# Refining a nanobody against a Calothrix carrier domain

The starting design is a nanobody (VHH) for which the model finds no reliable placement on its target, a carrier domain-containing protein from Calothrix. Nothing here was measured: all structures and outcomes come from structure prediction.

Target sequence: MNNLKTMNTIKTIFSDLGIPNNLLHKDNFLRKDLQLDSTETVEVALALKRQLGINMKLETSYDITLGQLCELVETSMLENIKNSS

Starting nanobody: QVQLVESGGGLVQAGDSLTLSCAASGRTSSISTMGWFRQHPGKEREFVASIKLNSIRIYYADSVKGRFTISRDDVKNMVYLQMNSLKPEDTAVYYCAAKGPGFYPWREEAYDYWGQGTQVTVSS

Predicted starting complex, target first:
């Protein structure tokens, strides 16, 4: 499985954007714990599109954890591969 | 407009501690992050530390990690840099800076507001 590889990629994206590594735990919520503001949320979605080729809606009414984001990213990447073939 | 005023610089000996202060005034509601940069003689400004206001997001340059602590006082609209175990290579003009929402607390160009700077000189 690629879950560890995907999680490491996401952590690198977040770290490059300015989130300290000590906050990058799978159980931490993007809004509550990482305290992403609305501008930062858009920037994360753009970084995911640029680096992984996925379109992710992160401006929802629901907060999610970093681990849940990883699952959504994995699902979206699998759908892109399936649609491209 | 936002105005930033630094204070607390001075001449100290290696191993000493010093606390810098930065007072913010004006339209401070637009500020999301405050930070410290420093400029060594003849060099470009470099990132030291930042704190995102009303949050726990704090970042340090590797060269100061473990020695410097950034903090804030929401009542006084103040940001502080506690500098411990000072070395001669910490000698620089220290600038307070502020930016709005978004990432990149280490990028000088992301900061819209700057103080005039305060000199810190660390003698051996």
């Amino acid at each position: 499985m690629n879950n560890l590889k995907t999680m490491n990629t996401i952590k690198t994206i977040f770290s490059d954007l300015g989130i300290p590594n000590n906050l990058l735990h799978k159980d931490n919520f993007l809004r509550k714990d990482l305290q992403l503001d609305s501008t930062e949320t858009v920037e994360v979605a753009l970084a995911l599109k640029r680096q992984l080729g996925i379109n992710m809606k992160l401006e929802t009414s629901y907060d999610i954890t970093l681990g849940q984001l990883c699952e959504l990213v994995e699902t979206s990447m699998l759908e892109n591969i399936k649609n491209s073939s | 407009q936002v105005q930033l005023v630094e204070s607390g610089g001075g001449l100290v000996q290696a191993g000493d501690s010093l606390t810098l202060s930065c007072a913010a005034s004006g339209r401070t509601s637009s500020i999301s992050t405050m930070g410290w940069f420093r400029q060594h003689p003849g060099k470009e400004r470099e990132f030291v530390a930042s704190i995102k206001l009303n949050s726990i997001r704090i970042y340090y340059a590797d060269s100061v990690k473990g020695r410097f602590t950034i903090s804030r006082d929401d009542v006084k609209n103040m940001v502080y840099l506690q500098m411990n175990s000072l070395k001669p290579e910490d000698t620089a003009v220290y600038y307070c800076a502020a930016k709005g929402p978004g990432f990149y607390p280490w990028r000088e160009e992301a900061y819209d507001y700057w103080g005039q700077g305060t000199q810190v000189t660390v003698s051996s």

Residues are numbered sequentially along each chain, without an antibody numbering scheme. Target residues are always labelled as such, and all others belong to the nanobody. Each trial modifies the current lead, the best design so far, and is compared with it.

## Trial 1: Y104M

Y104, in CDR3, has no assignable contacts while the starting pose is uncertain. Replacing its aromatic ring with flexible methionine gives a predicted loss. The variant's placement is also unreliable, so contacts cannot explain the result.

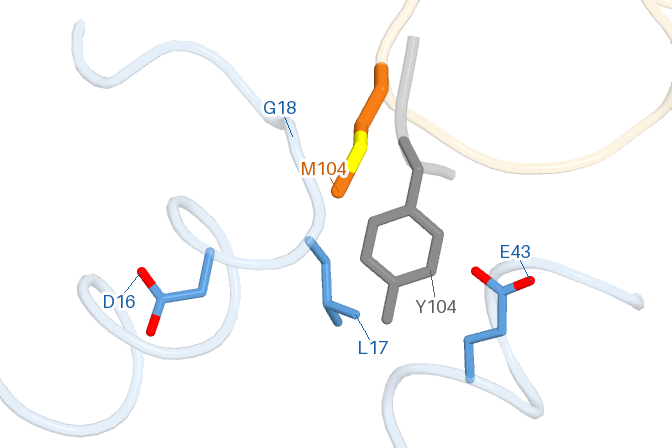
Y104M near target D16, L17, G18 and E43, with the old side chain in gray, the new one in orange and target residues in blue. Throughout, dashed lines are the polar contacts of just the one model drawn; the text follows the consensus of the predictions, so the two can differ.

## Trial 2: S55R/F103Y

This pair adds a positive charge to CDR2 and a hydroxyl to a CDR3 ring, at positions with no established partners. The variant is predicted to bind worse. It finds no settled pose, and the two effects cannot be separated.

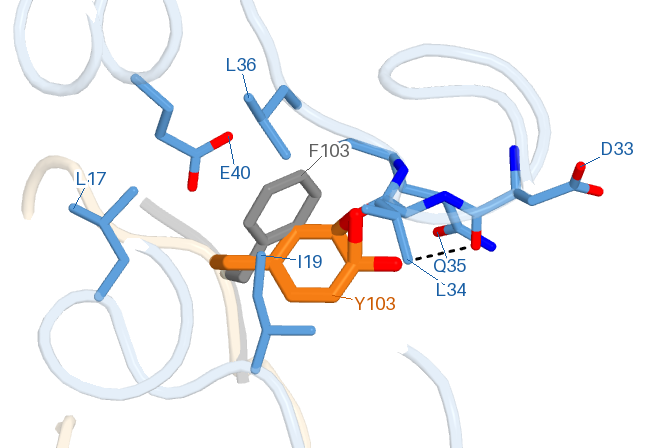
F103Y near target L17, I19, L36 and E40, with the old binder overlaid on the new pose.

## Trial 3: S32K/F103R/Y104W

S32 in CDR1 and F103 in CDR3 become basic, while Y104 gains a larger ring. None has known contacts. A predicted loss follows, with docking still unresolved. Added positive charge is not enough in this combination.

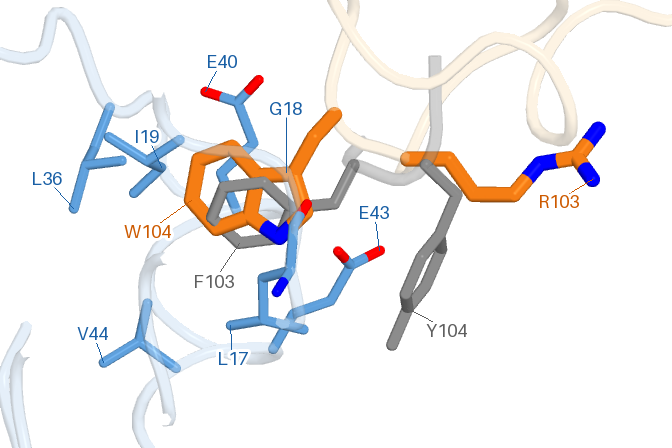
F103R and Y104W near target L17, I19, E40 and E43.

## Trial 4: K52F/N54S

In CDR2, still without defined partners, K52 trades its charge for a ring and N54 shrinks to serine. The model expects weaker binding. No trustworthy interface emerges to show why.

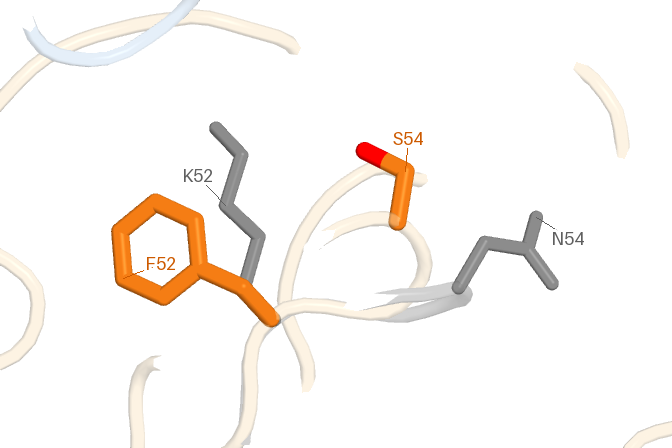
K52F and N54S, with the old binder overlaid on the new pose and no target residue close enough to draw.

## Trial 5: S55E/R57Y/P105F

Two substitutions make CDR2 more negative, and a third replaces a rigid CDR3 proline with phenylalanine. The old residues have no dependable contacts. The result is a predicted loss, with the pose still uncertain, so the starting design remains the current lead.

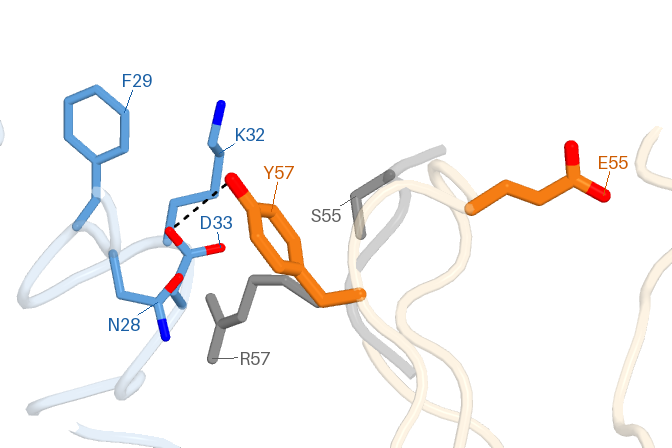
S55E and R57Y near target N28, F29, K32 and D33, with the old binder overlaid on the new pose.

## Trial 6: N54G

N54, with no known partner, loses its side chain altogether. This variant is predicted to bind better and becomes the current lead.

A defined pose appears, in which G54 only grazes target Q35. So light a contact hardly explains the gain. Glycine's backbone freedom may help CDR2 settle in this sequence context.

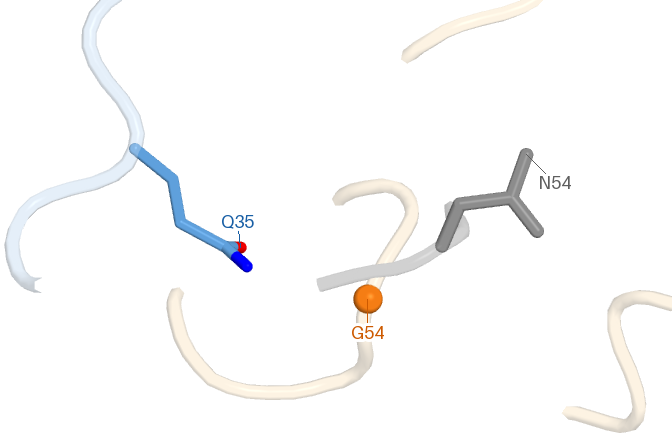
N54G beside target Q35.

## Trial 7: G102N

G102, in CDR3, hydrogen-bonds through its backbone to target D37. Giving it an asparagine side chain causes a large predicted loss, and the defined pose disappears. The loop, as arranged here, may need glycine's small size or unusual backbone angles.

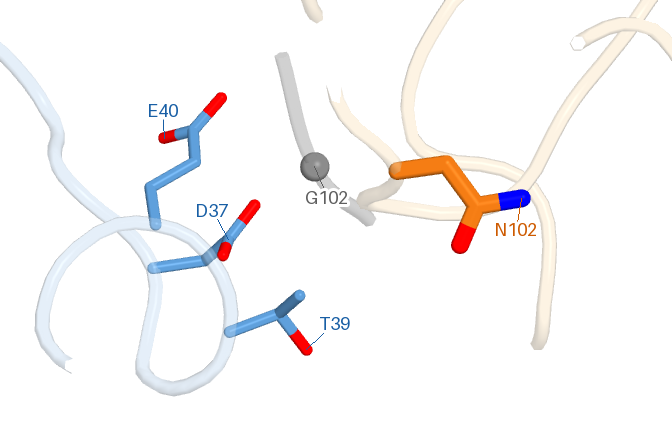
G102N overlaid on the earlier pose, near target D37, T39 and E40.

## Trial 8: S32Q/G102N

S32 lightly brushes target D37, the backbone partner of G102. Here both residues become amides. The variant is predicted to bind much worse and cannot be placed reliably. The longer CDR1 side chain does not compensate for G102N.

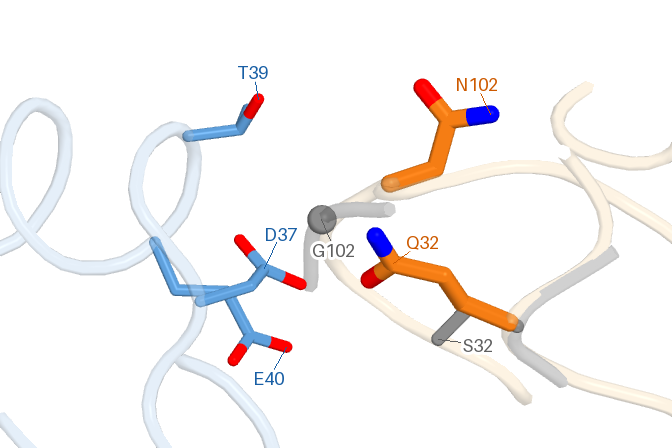
S32Q and G102N overlaid on the earlier pose, near target D37, T39 and E40.

## Trial 9: S32Q/P101A/G102N

The same pair is joined by alanine in place of P101, which rests against target D37 alongside the contacts from S32 and G102. The outcome is a predicted gain, and all three substitutions enter the current lead.

The pose shifts. Q32 lies against target T39, and A101 just reaches target E43. N102 nestles against target E40 and E43, hydrogen-bonding to the latter through both side chain and backbone. F103 moves from target I19 to target I13, while R57 takes up contact with target I19. K52 exchanges its salt bridge to target E40 for simple packing, and I56 leaves target L23.

Only P101A separates this variant from trial 8, so it makes the difference in this background. Removing proline's ring probably lets CDR3 adopt a shape that accommodates asparagine. A substitution's value can depend on its neighbor.

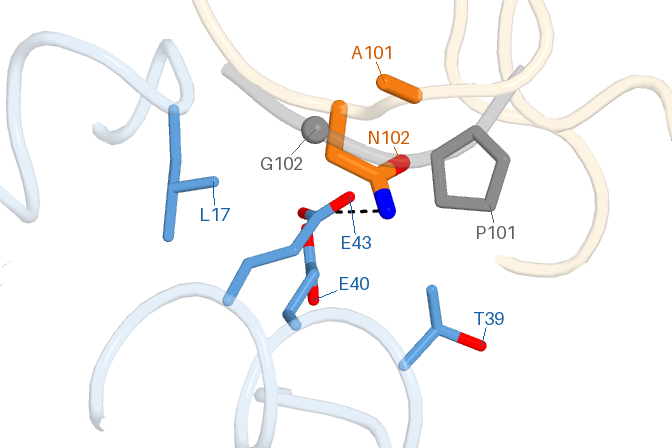
P101A and G102N near target L17, T39, E40 and E43, with the old binder overlaid on the new pose.

## Trial 10: N102G/F103I/W106Y

N102 hydrogen-bonds to target E43, F103 sits among target I13, D16, L17, E43 and A47, and W106 leans on target D16. Shrinking all three brings a large predicted loss and leaves no reliable pose. Lost hydrogen bonding and poorer filling of the largely hydrophobic patch around F103 are both plausible causes.

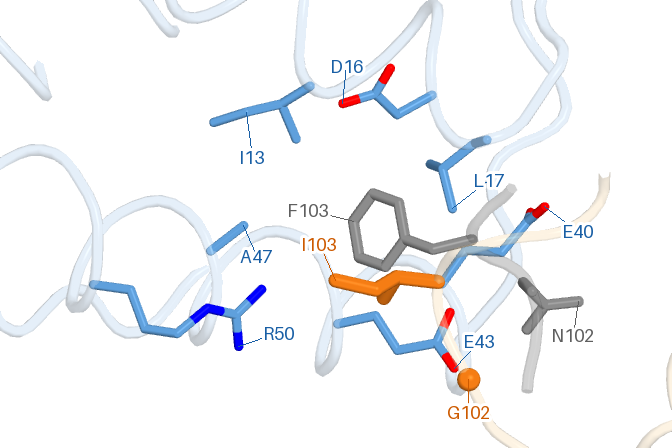
N102G and F103I overlaid on the earlier pose, near target I13, L17, E43 and A47.

## Trial 11: R57Q/N102D/P105G

R57 touches target I19, hydrogen-bonds to the backbone of target L34 and Q35, and forms a salt bridge with target E40. N102 lies against target E40 and E43, and P105 against target L17 and G18. With all three replaced, predicted binding falls sharply and the placement becomes uncertain.

Glutamine cannot form the salt bridge, aspartate would face two acidic side chains, and glycine loosens the loop. Any of these could contribute.

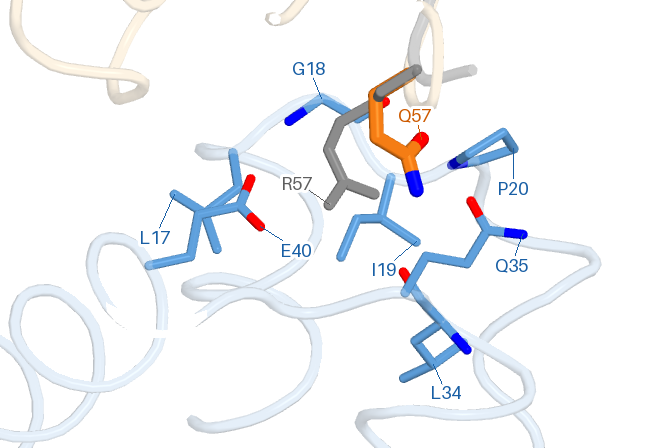
R57Q overlaid on the earlier pose, near target I19, L34, Q35 and E40.

## Trial 12: R57T/F103M/Y104W

These substitutions alter R57's polar network, F103's hydrophobic seat and Y104, which rests on target D16 and bonds to it through both backbone and side chain. The variant is predicted to bind far worse, with no convincing pose. Threonine lacks arginine's reach and charge, methionine lacks a flat ring, and tryptophan lacks tyrosine's hydroxyl, though their individual costs are unknown.

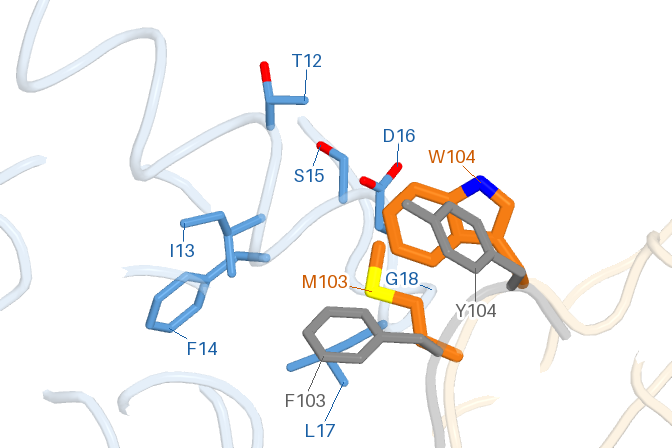
F103M and Y104W overlaid on the earlier pose, near target I13, D16 and L17.

## Trial 13: Q32R/K52Y/N102G

Q32 contacts target T39, K52 forms a salt bridge with target D37 and touches target E40, and N102 bonds to target E43. Replacing them yields a large predicted loss and an unresolved complex. The new arginine apparently cannot make up for removing the lysine and asparagine that face this acidic stretch.

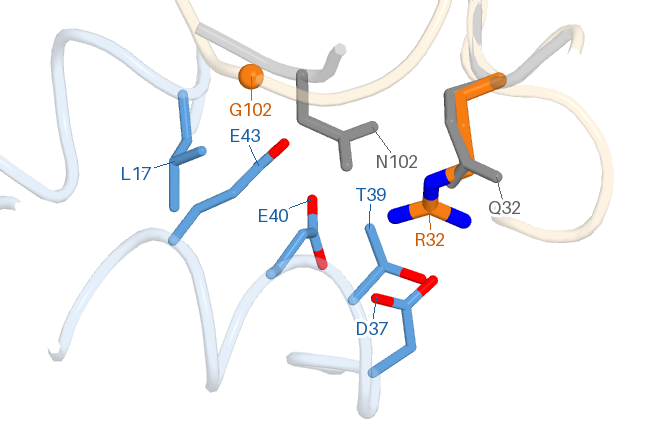
Q32R and N102G overlaid on the earlier pose, near target D37, T39, E40 and E43.

## Trial 14: G54N/I56T

In CDR2, G54 now has no persistent contact and reverts to asparagine, while I56, which lies against target Q35, becomes threonine. The pair gives a predicted gain and is carried forward.

T56 hydrogen-bonds to target Q35, whereas N54 has no steady partner. A small hydroxyl-bearing residue plausibly suits that amide better than isoleucine does, although the substitutions are not tested separately. Glycine at 54 is evidently dispensable in this background.

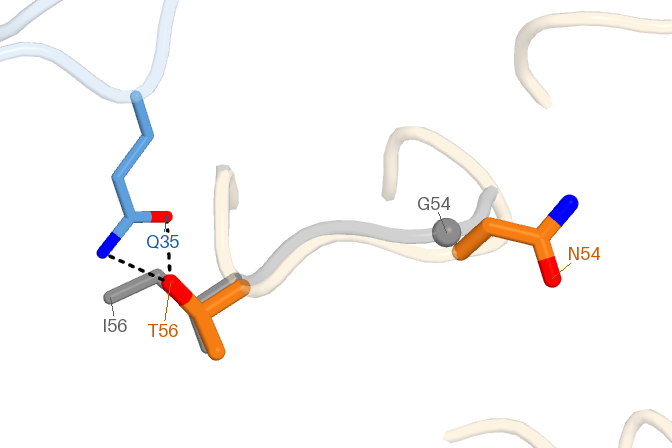
G54N and I56T beside target Q35.

## Trial 15: Y59L/A110L

Y59, in CDR2, skims target G18, and A110, in CDR3, makes no lasting target contact. Changing both to leucine produces a large predicted loss.

L59 still only skims target G18 and L110 has no steady partner, but the pose moves. K52 swaps packing against target E40 for a salt bridge, and both K52 and S55 gain hydrogen bonds to target Q35. N102 loses its hydrogen bonds to target E43, which the new contacts apparently fail to offset.

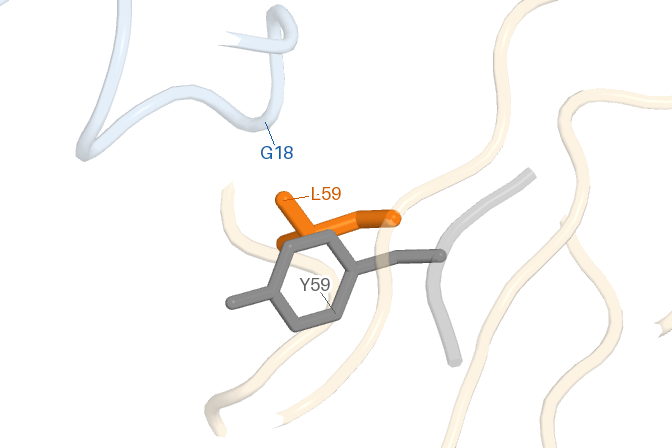
Y59L beside target G18.

## Trial 16: Y59L

Y59, with its glancing contact to target G18, now changes alone. Predicted binding is essentially unchanged, and the current lead stays.

L59 fits more closely against target G18, without evident benefit. The comparison points to A110L as the source of the loss in trial 15, perhaps because its bulk disturbs CDR3 from outside the interface.

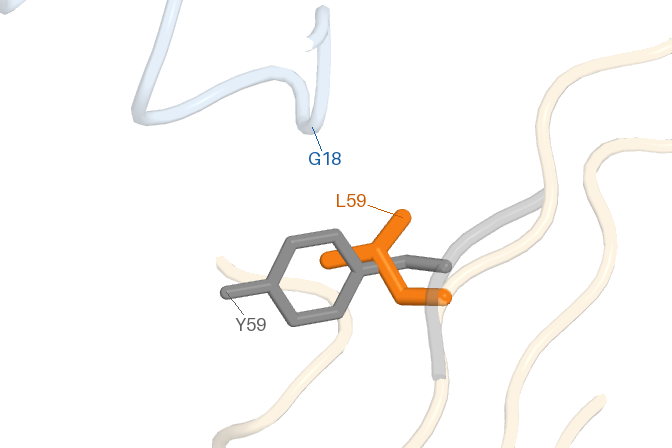
The single substitution Y59L beside target G18.

## Trial 17: Q32K/R57Q/F103P

Q32 rests on target T39, R57 links target I19, L34, Q35 and E40, and F103 covers the patch around target I13 and L17. The triple variant is predicted to bind much worse, and its placement is unreliable. Losing arginine's network and replacing the aromatic ring with a backbone-constraining proline are likely reasons, though neither is isolated.

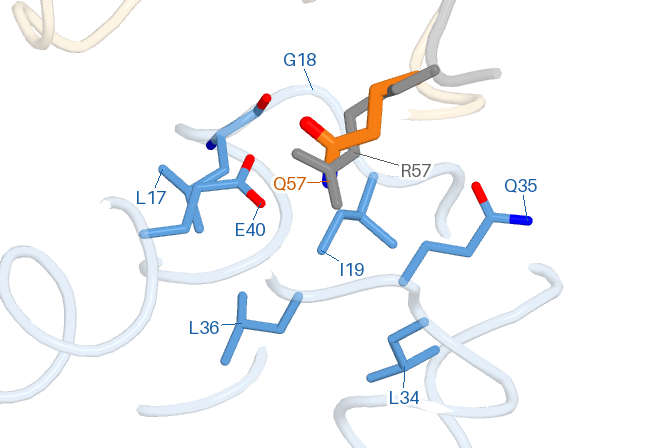
R57Q overlaid on the earlier pose, near target I19, L34, Q35 and E40.

## Trial 18: T33I/S55G/Y59L

T33 in CDR1 and S55 in CDR2 have no steady target contacts, and Y59 grazes target G18. Together, the substitutions give a large predicted gain and become the current lead.

L59 settles against target G18, while I33 and G55 still lack steady partners. Elsewhere, Q32 gains a hydrogen bond to target T39, N54 gains one to target D37, and T56 fits against target Q35. Since Y59L alone changed little, T33I, S55G or the combination probably matters, perhaps by shaping the loops so that neighboring side chains meet the target better.

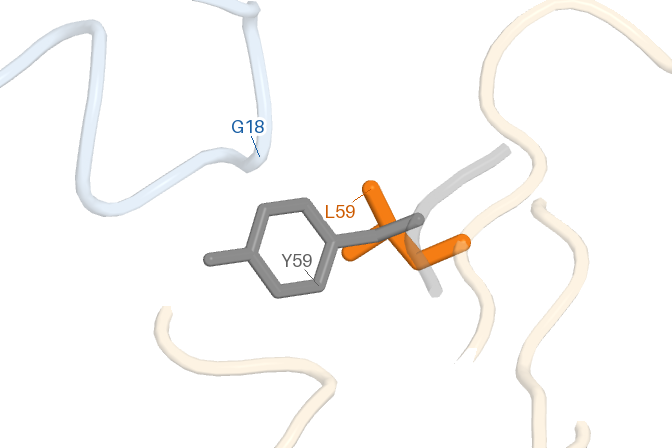
Y59L, from the triple variant, beside target G18.

## The final design

The best design is the variant from trial 18: QVQLVESGGGLVQAGDSLTLSCAASGRTSSIQIMGWFRQHPGKEREFVASIKLNGTRILYADSVKGRFTISRDDVKNMVYLQMNSLKPEDTAVYYCAAKGANFYPWREEAYDYWGQGTQVTVSS

It carries S32Q/T33I/S55G/I56T/Y59L/P101A/G102N, with N54 restored. It is predicted to bind far better than the starting design, through a confidently modelled interface.

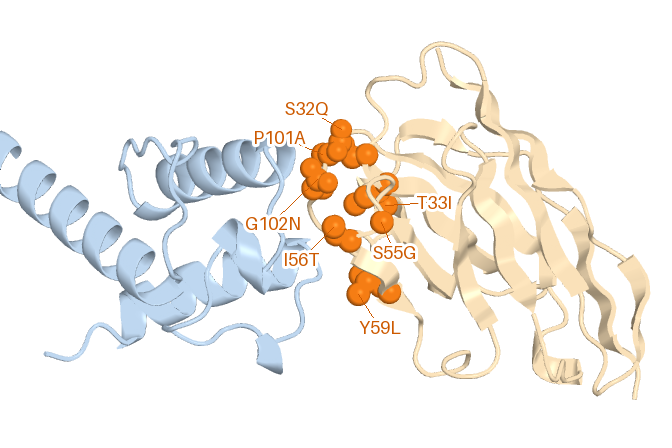
The final complex, with the target in pale blue, the nanobody in pale orange and side chains that differ from the start as orange spheres.

## What this target wants from a binder

The predictions favor aromatic packing on one patch and basic or neutral polar residues on the adjacent acidic surface. In CDR3, F103 covers helical target residues I13, D16, L17, E43 and A47. Y104 hydrogen-bonds to target D16, with W106 beside that residue and P105 against target L17.

On the acidic surface, the favored partners are K52 for target D37 and R57 for target E40, with the long arginine also reaching the backbone of target L34 and Q35. Neutral polar side chains complete the network: N102 bonds to target T39 and E43, Q32 to target T39, and N54 to target D37, while small T56 sits against target Q35. Either leucine or tyrosine can border target G18 from position 59.

The predictions also favor attention to residues that may shape the loops, with alanine at 101 and the combination of I33, G55 and L59. They argue against proline at 101 beside N102 and against leucine at 110. Replacing K52, R57, F103 or the established N102 also looks risky: every such variant is predicted to bind worse, although each carried other substitutions too.